# Designing a minibinder for a bacterial glycosyltransferase-like domain

The target is a bacterial glycosyltransferase subfamily 4-like N-terminal domain-containing protein.

Target sequence: MTRMKIILATPLYPPDIAQPAAYIKELARRLSHSHTVTVIAYARAPEEVSGVTILTISKRKPILFRLFLYTKMLWHAVKTTDVLLTENGASVALPAIIVSLFLRKPLVLHLGDMPAHTRDRHRFVYKIIEQWVCRRAHTIITDMPHDKPEILPFTAVDTAKTARYEASWNAHLALLNSAFQRYATPH

Starting minibinder: GERDFLLDIYEAIQERYRELRRRNDGRDPSPEERERFFRWLRRELRRAYRRGYLDDDDFRRLMRYARAFRRGDDDALFLAMSYLYELAEQA

In silico complex, binder last:
């Protein structure tokens, strides 16, 4: 398996407890065994993971300023990276679209089913951004039906069953690493 | 404004939940502790609703999650937090 540099772009990261914070930390921890991993998040006092670089900016900065800072950090990290994985959410998906498009890097999207994104017809700008990131992503991680040709199913794991938890993560990583290897076989 | 108000609720939920779990050494909180948490959360959600930061559908959904947390469903609280964060991001 080819060792790669991977950037994880997330709006939330522990000590945040809301999704997708726990997923991203666990993914980073597991990927760091085989890859070089950097997380870029909107967080304060991020929880450490051995062997993982974590870069942060404040959630409280004005919107244009924090989008600029995030895009700048993402640009510098991604220009030397092999794969960019982004969470769904305009604050990271929009920077991820911009950076992956201009730097011509593979984009993986984790598309969680967030209740708020289905409730407001008048917030079409955020729906447009979600549609754009879905179109630009080479691979989408989701538990929902989607017309994208490359879907990696993954759902919230049963935390009450430790063996199932490990098996679910191992299966997820195997599929994800297989997708990464397809990106790594260029000409 | 609206964004900061919603983020304040989001962060307060997070801090109170972490303290709740810390006091219990990771064990499940008591029904009394969940009821006190619920009453605080309902008050904060009502404040956001009265200010117009939550429409009727948002308020009903968040209250449904809060009641599920009172009944012992911590995942419902995490969904409520995700929902609040998305509202704040769109504000």
């Amino acid at each position: 398996m080819t060792r790669m540099k991977i950037i994880l772009a997330t709006p939330l990261y522990p000590p945040d407890i809301a999704q997708p914070a726990a997923y991203i930390k666990e993914l980073a921890r597991r990927l760091s065994h085989s890859h070089t991993v950097t997380v870029i998040a909107y967080a304060r006092a991020p929880e450490e993971v051995s062997g993982v670089t974590i870069l942060t900016i404040s959630k409280r900065k004005p919107i244009l300023f924090r989008l600029f800072l995030y895009t700048k950090m993402l640009w510098h990290a991604v220009k030397t990276t092999d794969v960019l994985l982004t969470e769904n959410g305009a604050s990271v998906a929009l920077p991820a679209i911009i950076v992956s498009l201009f730097l011509r890097k593979p984009l993986v999207l984790h598309l969680g089913d967030m209740p708020a994104h289905t409730r407001d017809r008048h917030r079409f700008v955020y729906k447009i951004i979600e549609q754009w990131v879905c179109r630009r992503a080479h691979t989408i991680i989701t538990d929902m039906p989607h017309d994208k040709p490359e879907i990696l199913p993954f759902t919230a794991v049963d935390t009450a069953k430790t063996a199932r938890y490990e098996a679910s993560w191992n299966a997820h990583l195997a599929l994800l690493n297989s997708a990464f290897q397809r990106y790594a076989t260029p000409h | 404004g609206e964004r900061d108000f919603l983020l304040d609720i989001y962060e307060a939920i997070q801090e109170r939940y972490r303290e709740l779990r810390r006091r219990n050494d990771g064990r499940d909180p008591s029904p009394e502790e969940r009821e006190r948490f619920f009453r605080w959360l309902r008050r904060e959600l009502r404040r956001a609703y009265r200010r117009g930061y939550l429409d009727d559908d948002d308020f009903r959904r968040l209250m449904r999650y809060a009641r599920a947390f009172r009944r012992g469903d911590d995942d419902a609280l995490f969904l409520a937090m995700s929902y609040l964060y998305e509202l704040a991001e769109q504000a």

Every structure and binding outcome here is a computed prediction, with no experimental measurement behind it.

## The target loops around I17 and R60

Would a binder carrying Q14→N and E86→Q be preferred over the starting design?

Yes, it is predicted to bind better. In the binder's helix 1, Q14 lies against target D16 and I17 and hydrogen-bonds to the I17 backbone. The shorter N14 keeps all of this and also bonds to the backbone of P15. In helix 4, E86 rests against target M114 and A116, whereas Q86 hydrogen-bonds to the backbone of P115 and H117.

Amides can both donate and accept hydrogen bonds, which plausibly suits these exposed loop backbones, though the round cannot apportion the gain. Both substitutions are kept in the reference, the best design so far, on which each round builds and against which it is judged.

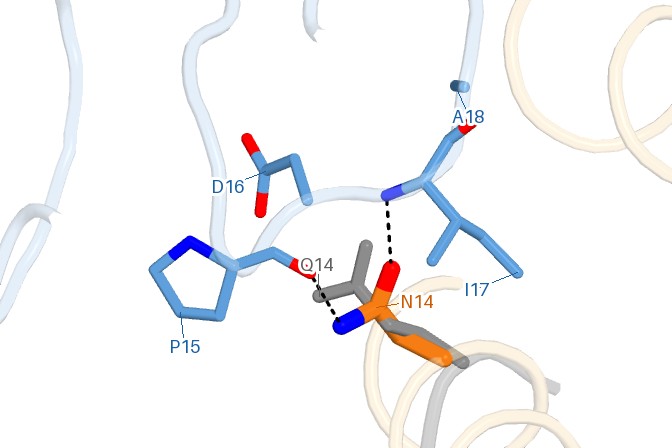
Q14→N beside target P15, D16, I17 and A18, with the old side chain in gray, the new one in orange and target residues in blue. Only one of the repeated predictions is pictured each time, with dashes for its possible hydrogen bonds; the discussion ignores those that don't recur across predictions.

How would you describe the impact of D8→E and Y10→F on binding?

Most likely negative, according to the prediction. Both positions are in helix 1. E8 keeps the salt bridge that D8 makes with target R60. F10 touches target L12 and D16, but without a hydroxyl it gives up Y10's hydrogen bond to D16, and contact with A18 goes too. Nearby, binder E11 loses its salt bridge to R60 and sits close to the like-charged D16. Either substitution could be behind this poorer arrangement, and neither is kept.

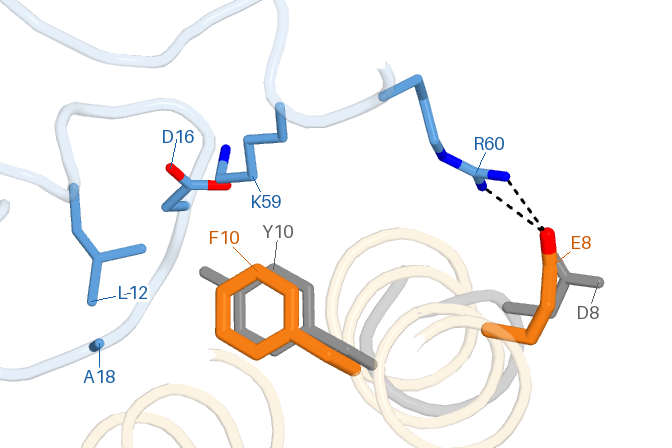
Y10→F and D8→E with target L12, D16, A18, K59 and R60.

Is R3→Y worth making in the binder?

Probably, yes: a gain in binding is predicted. Near the start of helix 1, R3 hydrogen-bonds to the backbone of target K61, but it also brings a positive charge close to target R66. Y3 bonds to the K59 backbone instead, and both lies against R66 and hydrogen-bonds to it.

The likely benefit is that a neutral ring with a hydroxyl turns a repelling neighbour into a partner. The gain comes even though binder D58 and L87 lose their contacts with target R119. Y3 joins the reference.

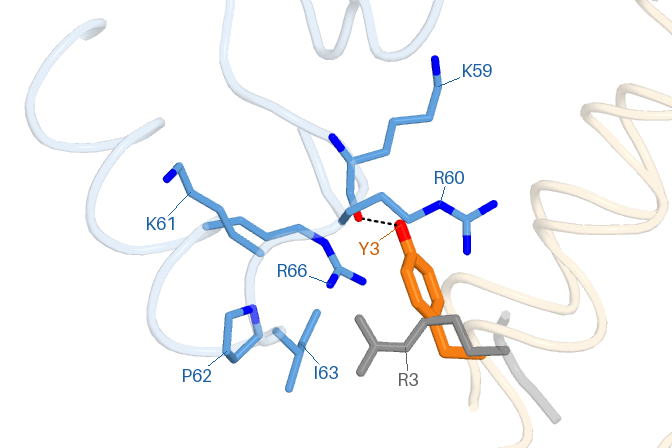
R3→Y near target K59, R60, K61 and R66.

## Helices 2 and 4 of the binder

In which direction, if any, does L79→A move binding?

In neither; predicted binding stays about the same. L79, in helix 4, only grazes target Q19, D113 and M114, and alanine makes no lasting contact. The leucine seems to contribute little here, so trimming it costs little. The reference keeps L79.

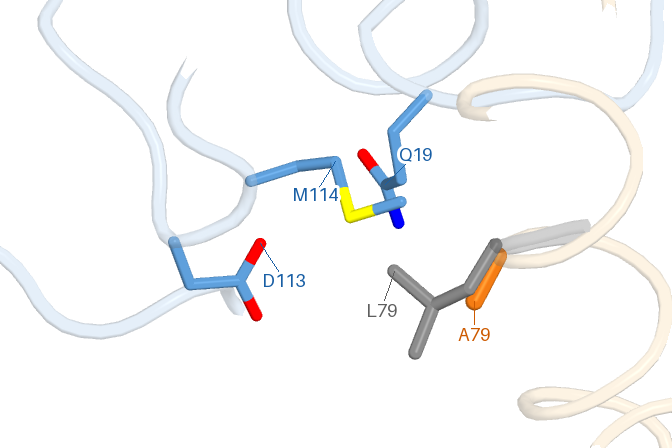
L79→A near target Q19, D113 and M114.

Would the variant with R34→Y and D75→R be preferred over the reference?

Yes, stronger binding is predicted. Position 34, in helix 2, stays clear of the target as either arginine or tyrosine. In helix 4, D75 has no stable partner, but the long, positive R75 forms a salt bridge with target D113. Binder L87 also regains its contact with target R119.

The new charge pair is the most visible explanation, but an indirect effect of Y34 on the binder's fold cannot be excluded. Both substitutions are carried forward.

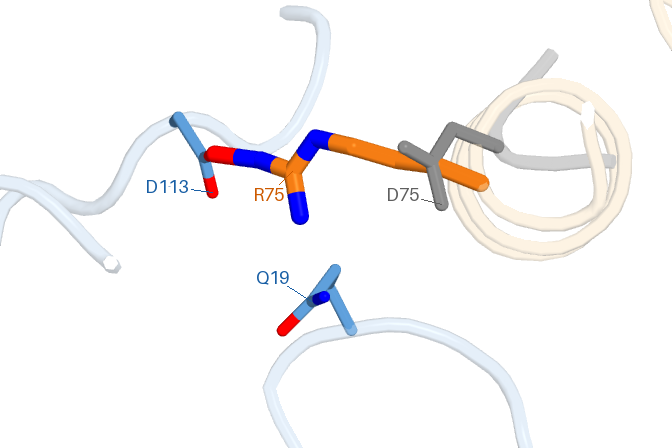
D75→R with target Q19 and D113.

What impact does F78→M have on binding?

A negligible one, as modelled. F78 in helix 4 sits against target I17, and methionine does the same, while binder L79 picks up a contact with target M114. This suggests that a flexible hydrophobic chain covers the isoleucine about as well as an aromatic ring. With nothing gained, F78 stays.

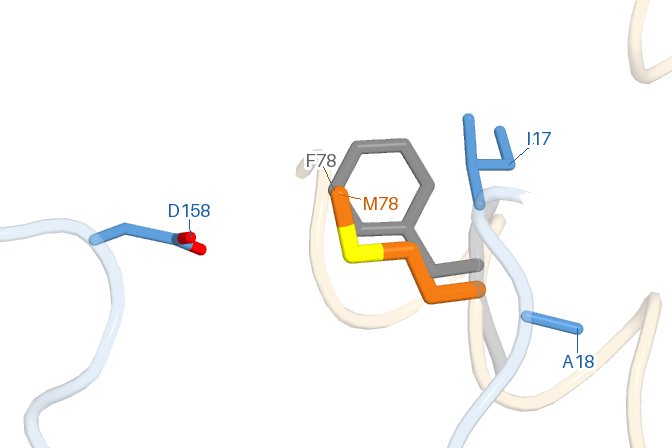
F78→M with target I17, A18 and D158.

## Polar side chains on helices 1 and 4

Are Y3→F and Y10→Q worth making together?

Probably not; binding is predicted to fall sharply. F3 still leans on target R66, but lacks the hydroxyl for Y3's hydrogen bonds to R66 and the K59 backbone. Q10 no longer engages the target, whereas Y10 covers target L12, D16 and A18 and hydrogen-bonds to D16. Binder N14 also loses its bond to the target P15 backbone.

One substitution removes a hydroxyl and the other a whole ring, and their costs cannot be separated. New contacts from binder L77 and Y85 evidently do not compensate. The reference retains both tyrosines.

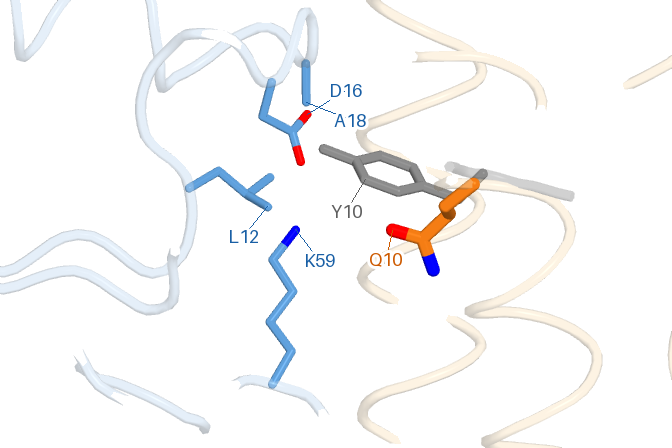
Y10→Q with target L12, D16, A18 and K59.

Which way, if at all, does binding move with D8→E and Q86→N?

Downward: predicted binding deteriorates. E8 again preserves the salt bridge to target R60. In helix 4, Q86 now rests on target M114 and hydrogen-bonds to the H117 backbone, while the shorter N86 only brushes M114.

The visible loss is at position 86, but this pair alone cannot show that it causes the decline. D8→E has also appeared in an earlier pair that fared worse. Neither substitution is adopted.

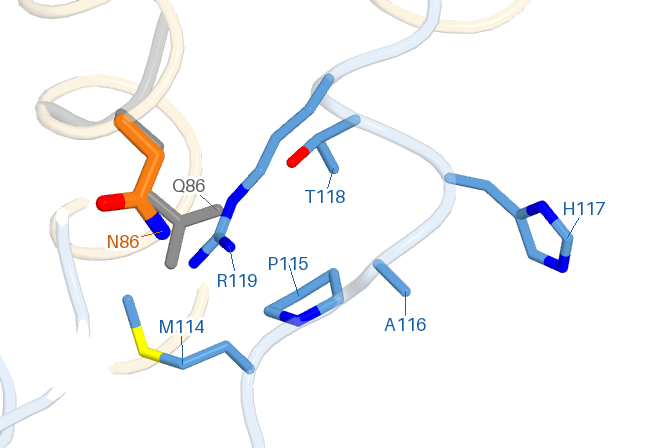
Q86→N beside the target loop from M114 to R119.

## Helix 1 along K59, R60 and I17

Would the L7→W variant be preferred over the reference?

No, the reference is predicted to bind far better. L7 nestles against target K59 and R60, whose long side chains offer a nonpolar surface below their charged tips. W7 touches only K59, and binder Y3, a helical turn away, loses both its hydrogen bond and its close contact with target R66.

The bulky ring probably does not fit the space and unsettles this end of the helix. Added contacts, from binder F78 to target Q19 and binder Y85 to target P11, do not make up for it. L7 is retained.

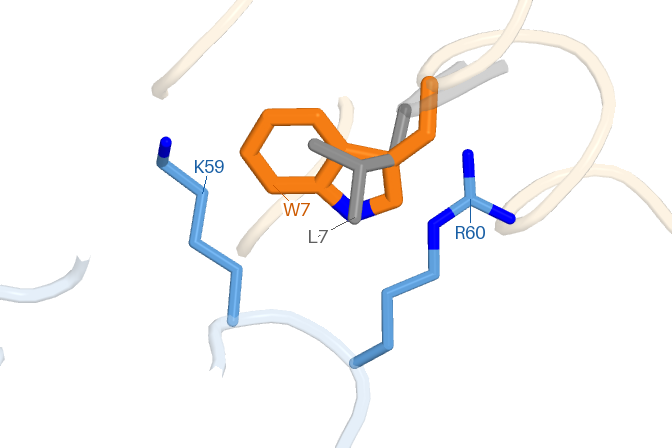
L7→W against target K59 and R60.

How would you describe the effect of L7→Q with Y17→H?

Strongly negative, the prediction says. Q7 makes only glancing contact with target K59 and R60. Further along helix 1, H17 lies against target I17, as Y17 does. Binder Y3 loses its hydrogen bond to target R66, and binder N14 loosens its hold on target P15 and D16.

Taken with the tryptophan result, this suggests that position 7 needs a side chain that is both nonpolar and moderate in size, although H17 may share the blame. Both substitutions are dropped.

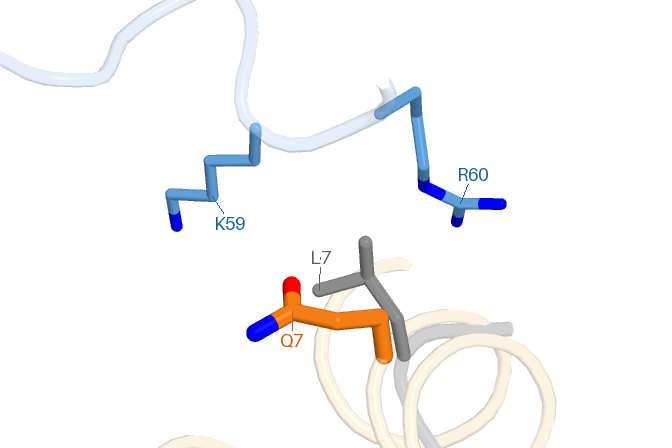
L7→Q against target K59 and R60.

What about Y3→S and E11→M: are they worth it?

Probably not, as a large loss of binding is predicted. Serine has a hydroxyl but seems too short to use it here, and all of Y3's contacts with target K59 and R66 disappear. M11 settles against K59 but cannot replace E11's salt bridge with target R60. Binder L7 slips off R60 as well.

The pair weakens the hold on this positive patch from both sides, and neither substitution can be singled out. Y3 and E11 remain.

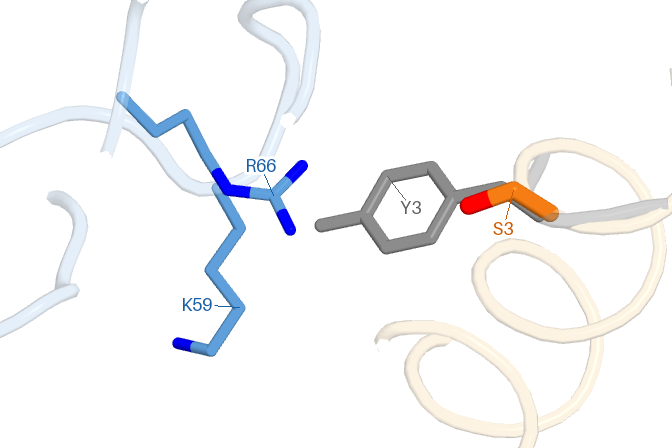
Y3→S with target K59 and R66.

For N14→S, what is the direction of any change in binding?

Steeply downward, in the prediction. N14 hydrogen-bonds to the backbone of target P15 and I17 and fits against D16 and I17. S14 is left with a faint touch on I17.

Because this substitution is made alone, it shows how much the modelled interface depends on position 14. Both glutamine and asparagine reach the loop backbone with an amide, while serine's small hydroxyl apparently falls short. N14 stays.

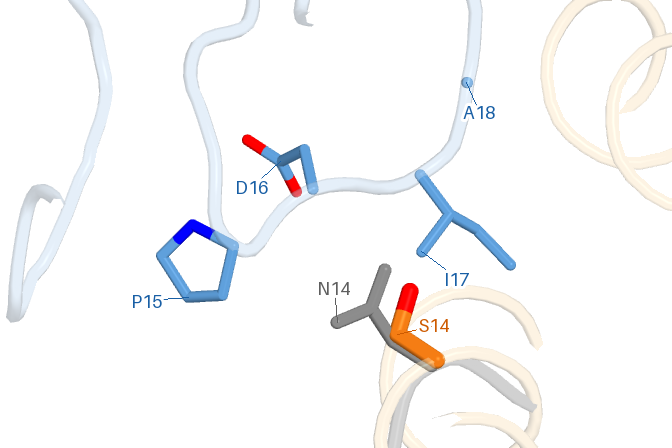
N14→S beside target P15, D16, I17 and A18.

## The C-terminal part of helix 4 and its neighbours

Would Q86→N on its own be preferred over the reference?

No; neither is predicted to bind better than the other. As before, N86 gives up the hydrogen bond to the target H117 backbone and scarcely reaches M114. Binder L79 gains contact with M114, and binder E2 loses a salt bridge to target R121.

So Q86's hydrogen bond appears dispensable. The earlier decline with D8→E and Q86→N then points to E8, alone or in combination, although its intact salt bridge leaves the cause unexplained. Q86 is kept.

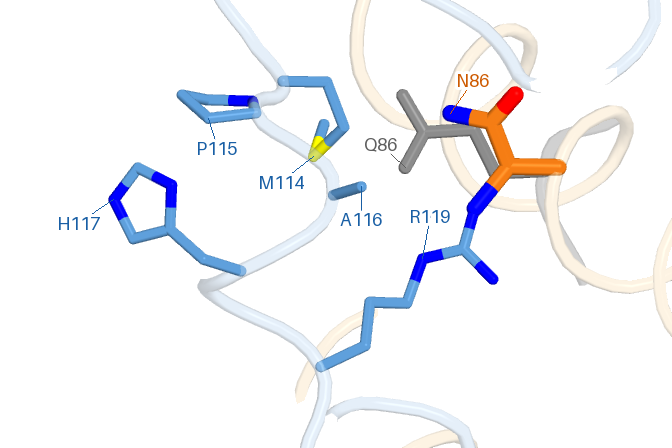
Q86→N with target M114, P115, A116, H117 and R119.

What is the impact of Y85→Q on binding?

It is expected to be severely negative. Y85 in helix 4 lies against both target L12 and K59, linking the two loops that helix 1 also grips. Q85 keeps only the L12 contact, and binder M81 comes away from target A18. A broad aromatic ring probably fills this junction in a way that a slim, polar glutamine cannot. The reference keeps Y85.

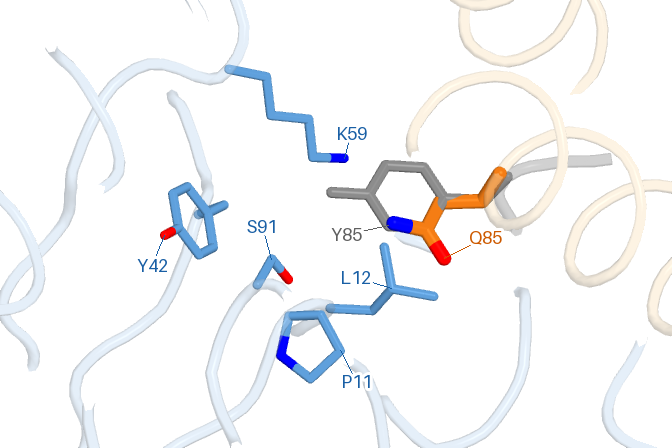
Y85→Q among target P11, L12, Y42, K59 and S91.

Is it worth pairing L6→R with E89→K?

Probably not; predicted binding drops a long way. L6 in helix 1 only skims target R119, and R6 finds no lasting partner. Near the end of helix 4, K89 keeps E89's hydrogen bond to target S91 and also rests against that residue. The losses appear elsewhere: binder E2 parts from target R121, and binder Y3 loses its hydrogen bonds to target K59 and R66.

Local contacts explain little here. Both substitutions add positive charge facing an arginine-rich surface, so repulsion is a plausible cause, but neither is tested alone. Neither is kept.

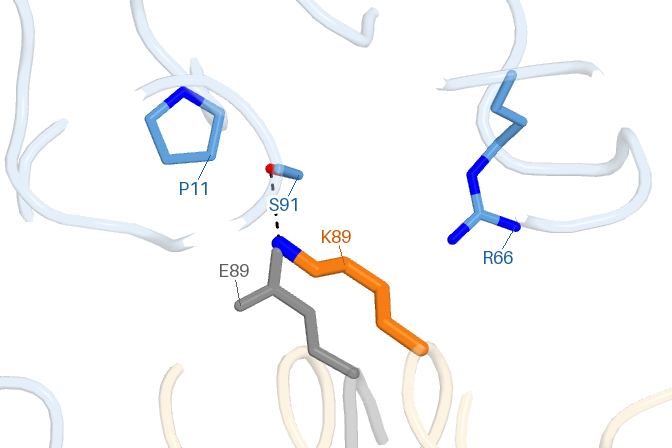
E89→K with target P11, R66 and S91.

## The complete interface

The best design overall carries R3→Y, Q14→N, R34→Y, D75→R and E86→Q. It is predicted to bind far better than the starting design, and its interface is modelled with confidence.

Final minibinder: GEYDFLLDIYEAINERYRELRRRNDGRDPSPEEYERFFRWLRRELRRAYRRGYLDDDDFRRLMRYARAFRRGDDRALFLAMSYLYQLAEQA

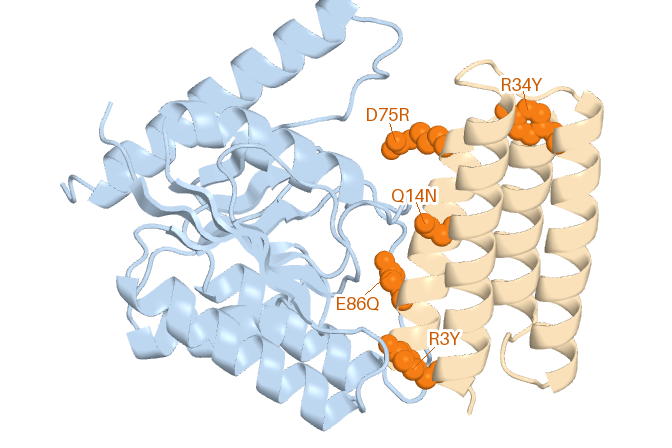
The whole final complex, with the target in pale blue, the binder in pale orange and side chains that differ from the start as orange spheres.

What does this target want from a binder?

At the positive patch of target K59, R60 and R66, the predictions favor a tyrosine at binder position 3, offering both ring and hydroxyl, and a compact hydrophobic leucine at 7. Binder D4, D8 and E11 supply salt bridges to R60, and both designs that lengthen D8 to glutamate fare worse.

Along the target loop from L12 to A18, they favor an amide at binder position 14, with asparagine in the best design, and a tyrosine at 85 to span target L12 and K59. Binder Y10 also looks worth keeping, though it is only ever changed in pairs. Phenylalanine and methionine serve about equally at 78 against target I17.

Near the target loop that begins at D113, the favored design places an arginine at binder position 75, introduced together with Y34. Positions 79 and 86 tolerate the shorter side chains tried.

The predictions argue against a positive charge beside target R66, a bulky or polar residue at binder position 7, serine at 14, glutamine at 85, and adding positive charge at 6 and 89 together.